# Side-chain swaps in a minibinder against a cyanobacterial protein

One tryptophan stands apart in this binding site: it sits in a loop, while the site's other residues all lie in helices. The target is a cyanobacterial protein from Oscillatoriophycideae, possibly a single domain of it.

Target sequence: MDDSFLQLKHFQQTLEQFHDRVQSAWREVETTYEDLSPHWQDQKRQKHDEMWLDLQEKTNNYYSRQIPTYNDFLNHKLQVLERYLNGG

Starting minibinder, 91 residues: MEKQYKKLKKIAKKLQKPEKRMRKKEEALIKSSFGEEEREIPSDPIEIIDGSLEYLRLLLKAIAFLMAPIKAIEEDEEDEDEEEAAAAAAQ

Co-folded model of the target and the binder:
């Protein structure tokens, strides 16, 4: 049976790497959208802007609420395990 | 236009491995739980993976959303070039 501390730490590292990749990709997509805006001026642009803002809001909510909550939860559990292992 | 399209395709391609890894990890956690009479599903890690995959799904949706207008713009530019060539040929 693997050490619970090491398993949880490896999960946290995997999750952090995943979030970093997705966050970096999202920033690149936002930059791409800004590059497209001057070239796309027709009537369909307004509908696309509304949908884009909705997606952007949902993504921002995830970053502002869910990721910090996950990090706080995992950090707390790791801290408890580390304290137990170091001296009980 | 083509620069933006290639950039978006590359972004989507780079996300395939991370997504597959997270889905496999979740599947393994669920399978280990379903094989027992007394199941102890690790709900917190599974919920975290589900939320993270939903976030990825939103990003992939945004990528697809942007790729459609780029393709339409390229088609309009190609049609315009053909009209100019056809008009010149008609002269």
């Amino acid at each position: 049976m693997d050490d619970s501390f090491l398993q949880l730490k490896h999960f946290q590292q995997t999750l952090e790497q995943f979030h970093d990749r997705v966050q970096s990709a999202w920033r690149e997509v936002e930059t791409t959208y800004e590059d497209l805006s001057p070239h796309w001026q027709d009537q369909k642009r307004q509908k696309h802007d509304e949908m884009w803002l909705d997606l952007q809001e949902k993504t921002n909510n995830y970053y502002s609420r869910q990721i910090p909550t996950y990090n706080d939860f995992l950090n707390h559990k790791l801290q408890v395990l580390e304290r137990y292992l170091n001296g009980g | 236009m083509e620069k933006q399209y290639k950039k978006l395709k590359k972004i989507a391609k780079k996300l395939q491995k991370p997504e597959k890894r997270m889905r496999k990890k979740e599947e393994a956690l669920i399978k280990s739980s379903f094989g027992e009479e007394e199941r102890e599903i690790p709900s917190d890690p599974i919920e975290i993976i589900d939320g993270s995959l939903e976030y990825l799904r939103l990003l992939l949706k945004a990528i697809a959303f942007l790729m459609a207008p780029i393709k339409a713009i390229e088609e309009d530019e190609e049609d315009e070039d053909e009209e100019e060539a056809a008009a010149a040929a008609a002269q």

Every structure and every effect on binding described here is computed, not measured. Each candidate applies one or more swaps to the incumbent, the best binder so far, and is compared with it.

## Leu8Ser

Leu8Ser, in the binder's first helix, is disfavored by the calculation. The leucine rests against target Val29 and Thr32, and with serine the binder cannot be placed reliably. A small polar side chain probably leaves this nonpolar patch uncovered.

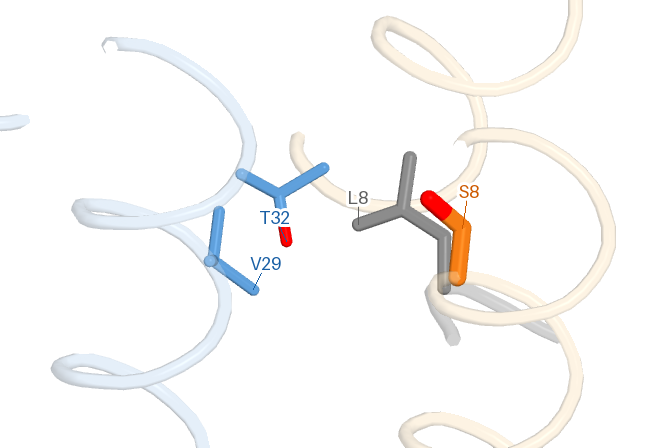
Leu8Ser beside target Val29 and Thr32, with the old side chain gray, the new one orange and target residues blue. In every panel, a dashed line is a polar contact in that particular model; only those that persist from model to model count as bonds in the text.

## Leu59Phe

In the third helix, Leu59Phe is predicted to diminish binding. The leucine nestles among target Val22, Ala25, Trp26 and Val29, whereas phenylalanine yields no trustworthy complex. Its rigid ring may fit that space poorly.

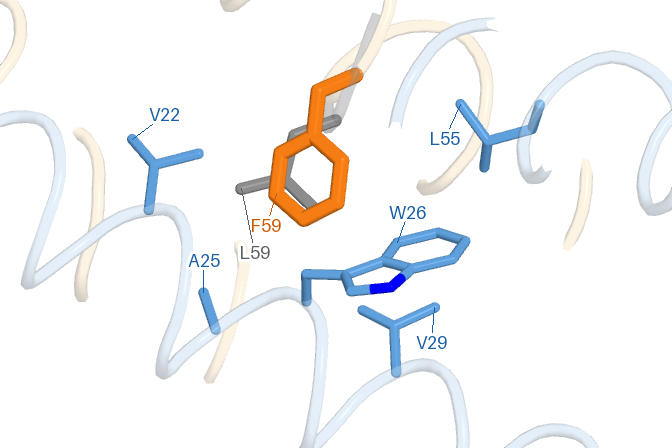
Leu59Phe with target Val22, Ala25, Trp26, Val29 and Leu55.

## Ile11Tyr

The calculation disfavors Ile11Tyr. This first-helix isoleucine lies against target Ala25, Glu28 and Val29. The pose becomes uncertain with tyrosine, which may be too long for such close helix packing.

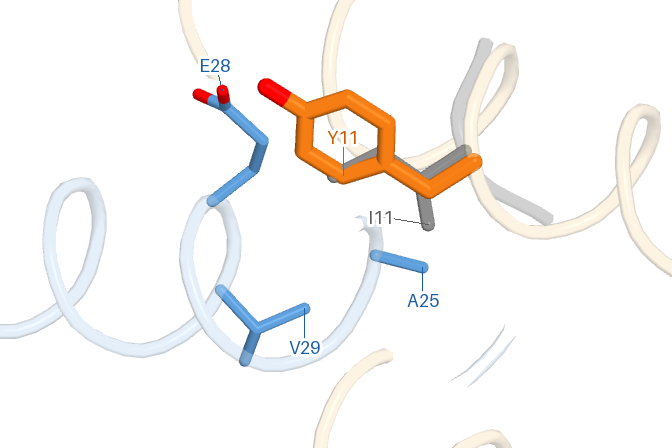
Ile11Tyr with target Ala25, Glu28 and Val29.

## Ser52Ile

Ser52Ile lowers predicted binding. From the third helix, the serine touches target Phe18 and hydrogen-bonds to His19 and Tyr62. Isoleucine is bulkier and lacks the hydroxyl, which may explain why no convincing pose emerges.

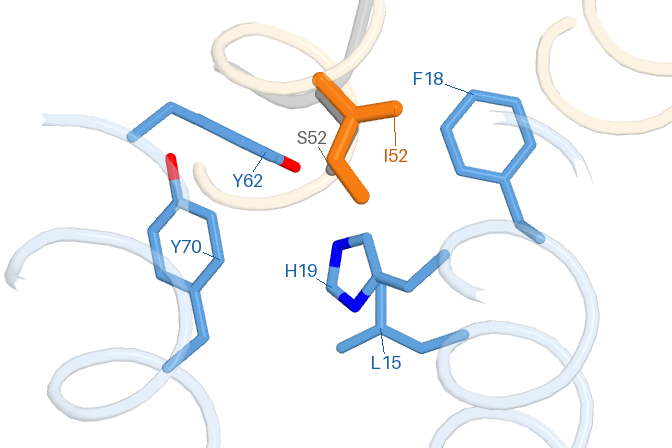
Ser52Ile with target Leu15, Phe18, His19, Tyr62 and Tyr70.

## Lys61Pro

Lys61Pro is disfavored by the calculation. The lysine has no stable contact with the target, yet replacing it leaves the docking in doubt. Proline lacks a backbone amide hydrogen and probably disrupts the third helix, which carries much of the interface.

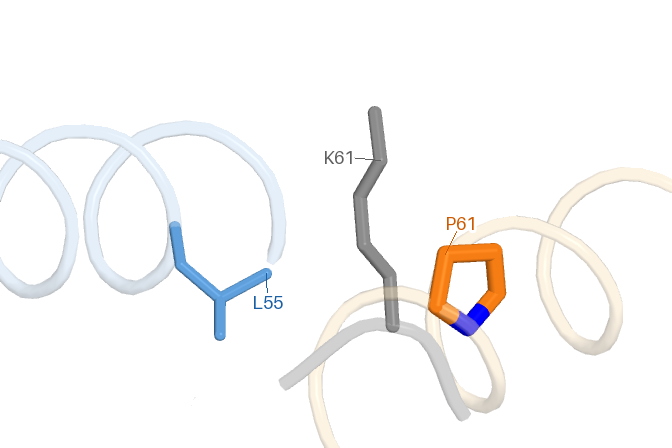
Lys61Pro near target Leu55.

## Gln4Ala, Tyr55Arg, Leu56Met and Phe65Leu

Together, Gln4Ala, Tyr55Arg, Leu56Met and Phe65Leu are predicted to diminish binding. In the incumbent's first helix, Gln4 meets target Thr32 and Leu36. In its third, Tyr55 lies against target Val22, Thr59, Tyr62 and Tyr63, hydrogen-bonding to the last; Leu56 touches target Phe18; and Phe65 meets target His48 and Met51. The candidate has no dependable pose. Losing aromatic rings may matter, but no swap can be singled out.

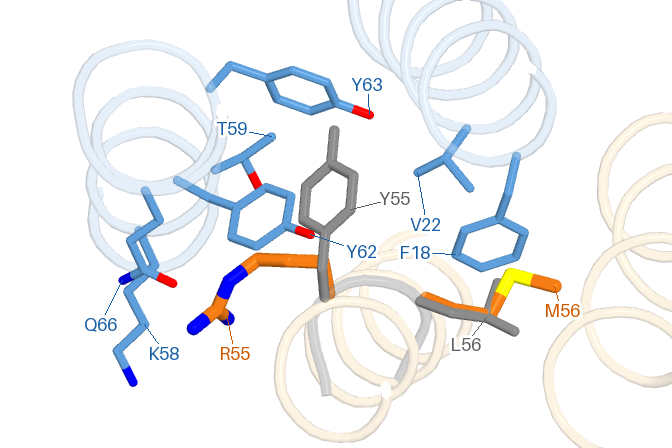
Tyr55Arg and Leu56Met with target Phe18, Val22, Thr59, Tyr62 and Tyr63.

## Ile73Glu

Ile73Glu, in the loop after the third helix, is predicted to boost binding greatly. The isoleucine touches target Trp40, while glutamate makes no lasting contact. Binder Leu66 now reaches Trp40, as binder Pro69 leaves it and Ile70 leaves target Leu36. A solvent-facing charge may let the helix settle differently, though the contacts hardly explain so large a gain. This candidate becomes the incumbent.

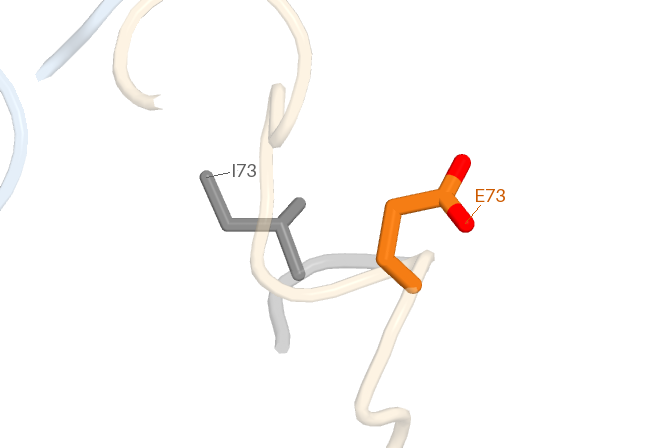
Ile73Glu, with the old binder laid onto the new pose and no target residue close enough to draw.

## Leu29Pro, Arg39Asn, Tyr55Ser and Leu59Met

The calculation strongly disfavors the combination of Leu29Pro, Arg39Asn, Tyr55Ser and Leu59Met. Binder Leu29 and Arg39 make no steady contact. Binder Tyr55 now hydrogen-bonds to target Thr59 and lies against Val22 and Tyr62, while binder Leu59 touches target Trp26. No reliable pose survives the swaps. A proline in the first helix and the missing tyrosine ring are both plausible causes.

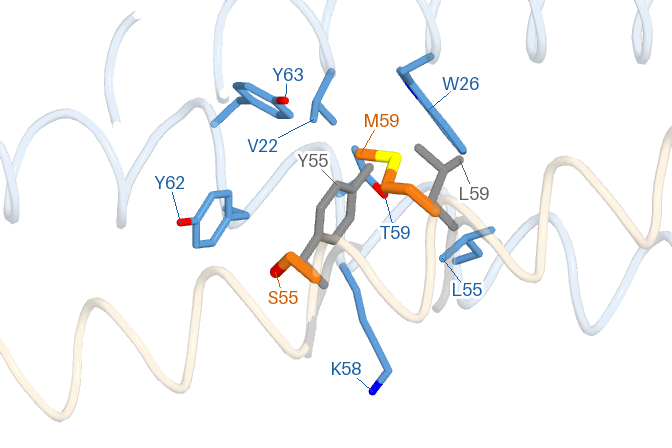
Leu59Met and Tyr55Ser with target Val22, Trp26, Thr59 and Tyr62.

## Leu8Ile, Glu36Tyr, Ile41Ser and Leu59Pro

Predicted binding falls sharply with Leu8Ile, Glu36Tyr, Ile41Ser and Leu59Pro. Binder Glu36 and Ile41, in the second and third helices, have no regular target partners. Binder Leu8 covers target Val29 and Thr32, and binder Leu59 meets target Trp26. The new complex is too uncertain to read. Proline may break the third helix, but its effect is not isolated.

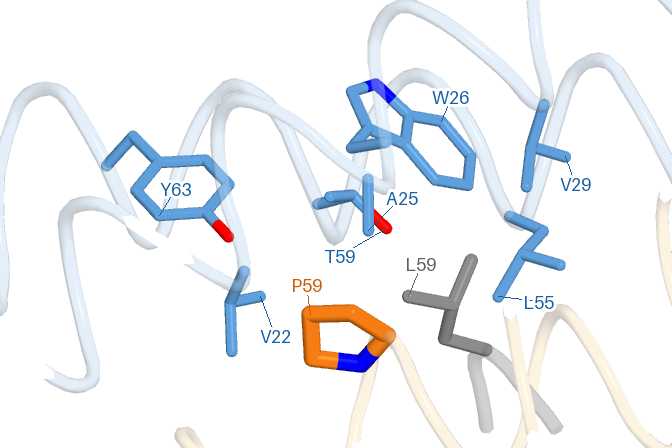
Leu59Pro with target Val22, Ala25, Trp26 and Val29.

## Pro45Leu

The calculation favors Pro45Leu, early in the third helix. Proline touches target Phe11, and leucine keeps that contact while also reaching target Leu8. Elsewhere, binder Leu58 gains target Lys58, while binder Met22 loses target Leu15 and binder Leu59 loses target Trp26. A flexible aliphatic side chain seems to cover this hydrophobic patch better. The swap is carried forward.

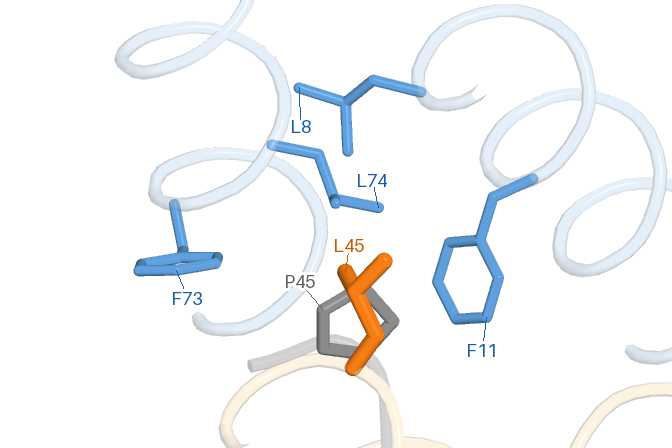
Pro45Leu with target Leu8, Phe11, Phe73 and Leu74.

## Ile48Gln

Ile48Gln is predicted to diminish binding. This third-helix isoleucine sits in a pocket of target Phe11, Leu15, Tyr70, Phe73 and Leu74. Glutamine keeps all but Phe73, yet its polar amide is probably costly to bury there. Binder Leu59 gains packing, but binder Lys14 loses its salt bridge to target Glu28, and binder Tyr55 its hydrogen bond to target Thr59.

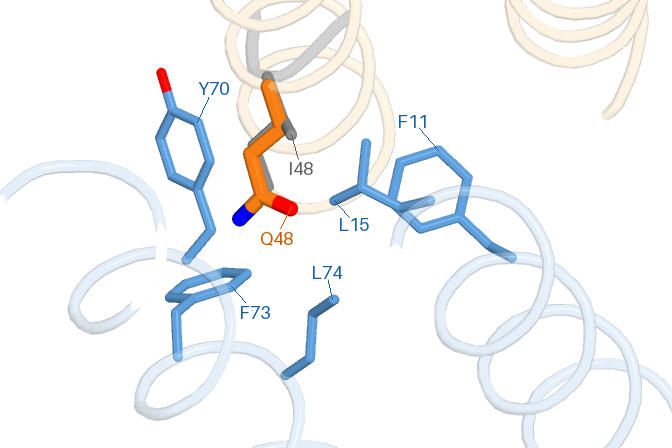
Ile48Gln with target Phe11, Leu15, Tyr70, Phe73 and Leu74.

## Ile48Trp

Ile48Trp is disfavored by the calculation. Tryptophan retains target Leu15, Tyr70 and Leu74, but trades Phe11 and Phe73 for the more polar His19 and Asn71. Binder Lys25 also slips off target Phe11. The pocket apparently selects for shape as well as hydrophobicity.

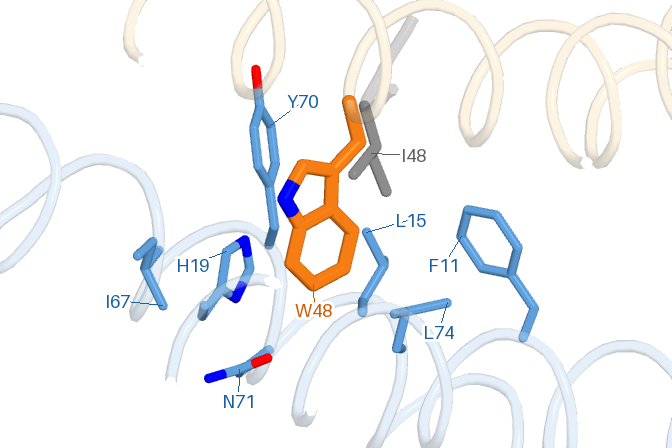
Ile48Trp with target Phe11, Leu15, His19, Tyr70, Asn71 and Leu74.

## Gln4Ala, Lys14Glu, Ile48Val and Lys71Glu

Combining Gln4Ala, Lys14Glu, Ile48Val and Lys71Glu reduces predicted binding. Alanine keeps target Leu36 but gives up Thr32 and Asp35. First-helix position 14 switches its salt bridge from target Glu28 to target Arg21. Valine no longer reaches target Phe73 or Leu74, and third-helix position 71 stops grazing target Lys44. An underfilled pocket would fit the other results at position 48, though the blame cannot be assigned.

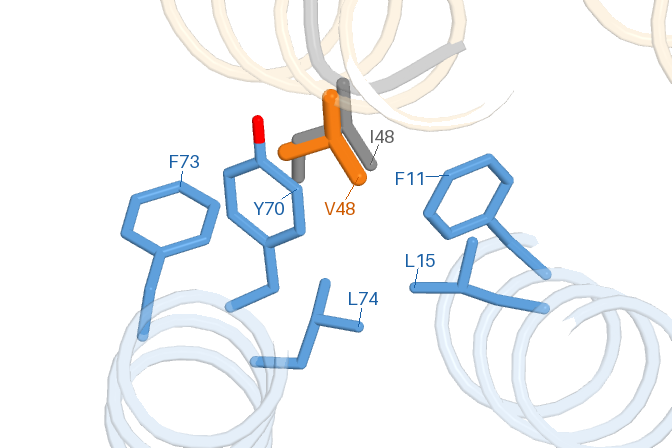
Ile48Val with target Phe11, Leu15, Tyr70, Phe73 and Leu74.

## Lys14Arg

Lys14Arg leaves predicted binding essentially unchanged. Arginine preserves the salt bridge to target Glu28, suggesting that either positive side chain serves. The incumbent keeps its lysine.

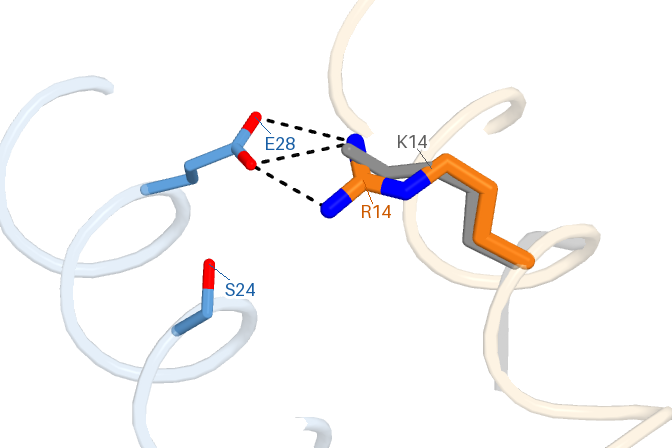
Lys14Arg with target Ser24 and Glu28.

## Glu37Lys

The calculation is indifferent to Glu37Lys, in the second helix. Neither side chain engages the target steadily, which probably explains why the charge reversal is tolerated despite some lost packing elsewhere. The swap is not retained.

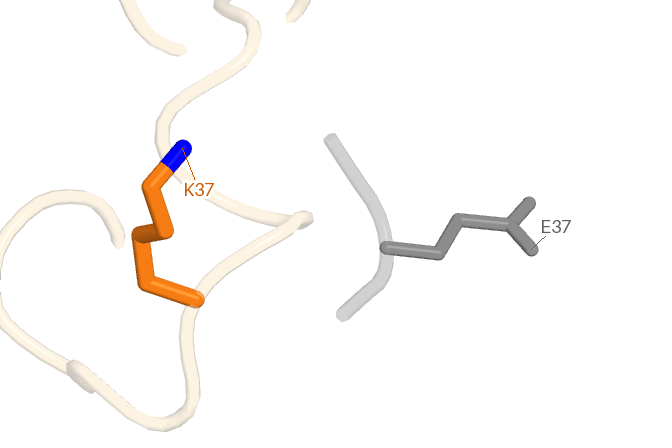
Glu37Lys, with the old binder laid onto the new pose and no target residue near enough to show.

## Lys25Glu, Glu38Asn, Pro42Ala and Asp44Glu

As a set, Lys25Glu, Glu38Asn, Pro42Ala and Asp44Glu are predicted to boost binding. First-helix position 25 still touches target Phe11. In the third helix, position 44 still touches target Phe73, and position 42 remains without a partner. Binder Asn38, in a loop, forms a hydrogen bond to target Ser4 that the glutamate lacks. That bond may help, but the credit belongs to the group, and all four swaps enter the incumbent.

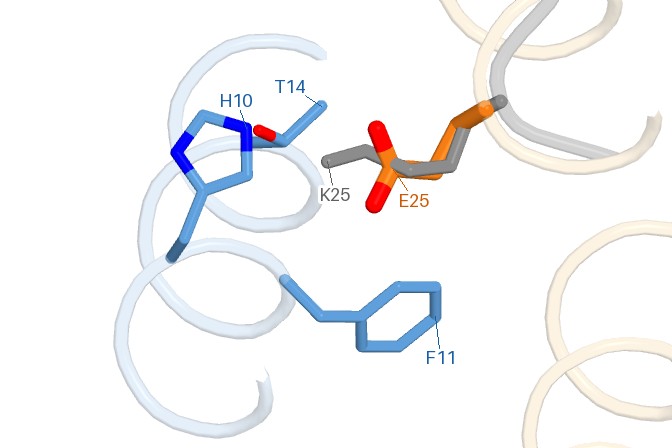
Lys25Glu with target His10, Phe11 and Thr14.

## Pro18Asp, Leu45Trp, Ser52Gln and Phe65His

Pro18Asp, Leu45Trp, Ser52Gln and Phe65His together are heavily disfavored by the calculation. The first-helix aspartate adds a salt bridge to target Arg21, but the binder's own Arg21 also approaches that positive charge. Tryptophan extends to target Gln12 and Leu74, while binder Ile48 loses target Phe11. Glutamine lacks the serine's hydrogen bond to target Tyr62, and histidine keeps target Met51 but loses Lys47 and His48. The added contacts apparently fail to offset the disturbed ones, and no swap is isolated.

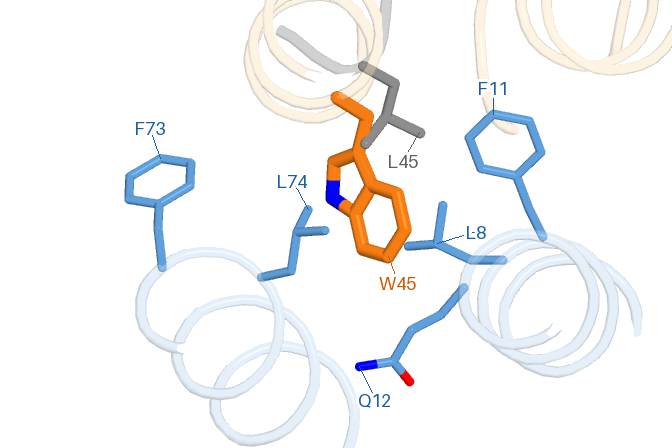
Leu45Trp with target Leu8, Phe11, Gln12, Phe73 and Leu74.

## The resulting design

The best design carries Ile73Glu, Pro45Leu, Lys25Glu, Glu38Asn, Pro42Ala and Asp44Glu. It is predicted to bind far better than the starting minibinder, with a confidently modelled interface.

Final sequence: MEKQYKKLKKIAKKLQKPEKRMRKEEEALIKSSFGEENREIASELIEIIDGSLEYLRLLLKAIAFLMAPIKAEEEDEEDEDEEEAAAAAAQ

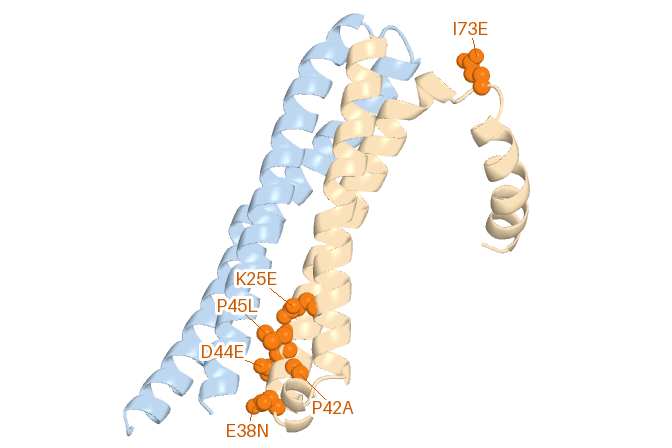
The final complex, with the target pale blue, the binder pale orange and side chains that differ from the start as orange spheres.

## What this target wants

The predictions favor aliphatic side chains around target Phe11. Binder Leu45 bridges it and target Leu8, and binder Ile48 fills the pocket it forms with Leu15, Tyr70 and Phe73, where glutamine and tryptophan both fare worse.

Further along the third helix, they favor a small hydrogen-bonding serine at 52, facing target Phe18 and Tyr62, and leucine over phenylalanine at 59. Binder Tyr55, against target Val22 and Thr59, and Phe65, against target Met51, appear worth keeping, although they are only replaced in combinations. Binder Leu66 covers target Trp40, and loop position 73 does much better with glutamate than isoleucine.

On the first helix, the predictions favor Leu8 and Ile11 against the target's stretch from Ala25 to Thr32. Lysine and arginine serve equally at 14, opposite target Glu28.

They argue against new prolines within helices, large rings in snug aliphatic positions and polar side chains on hydrophobic patches.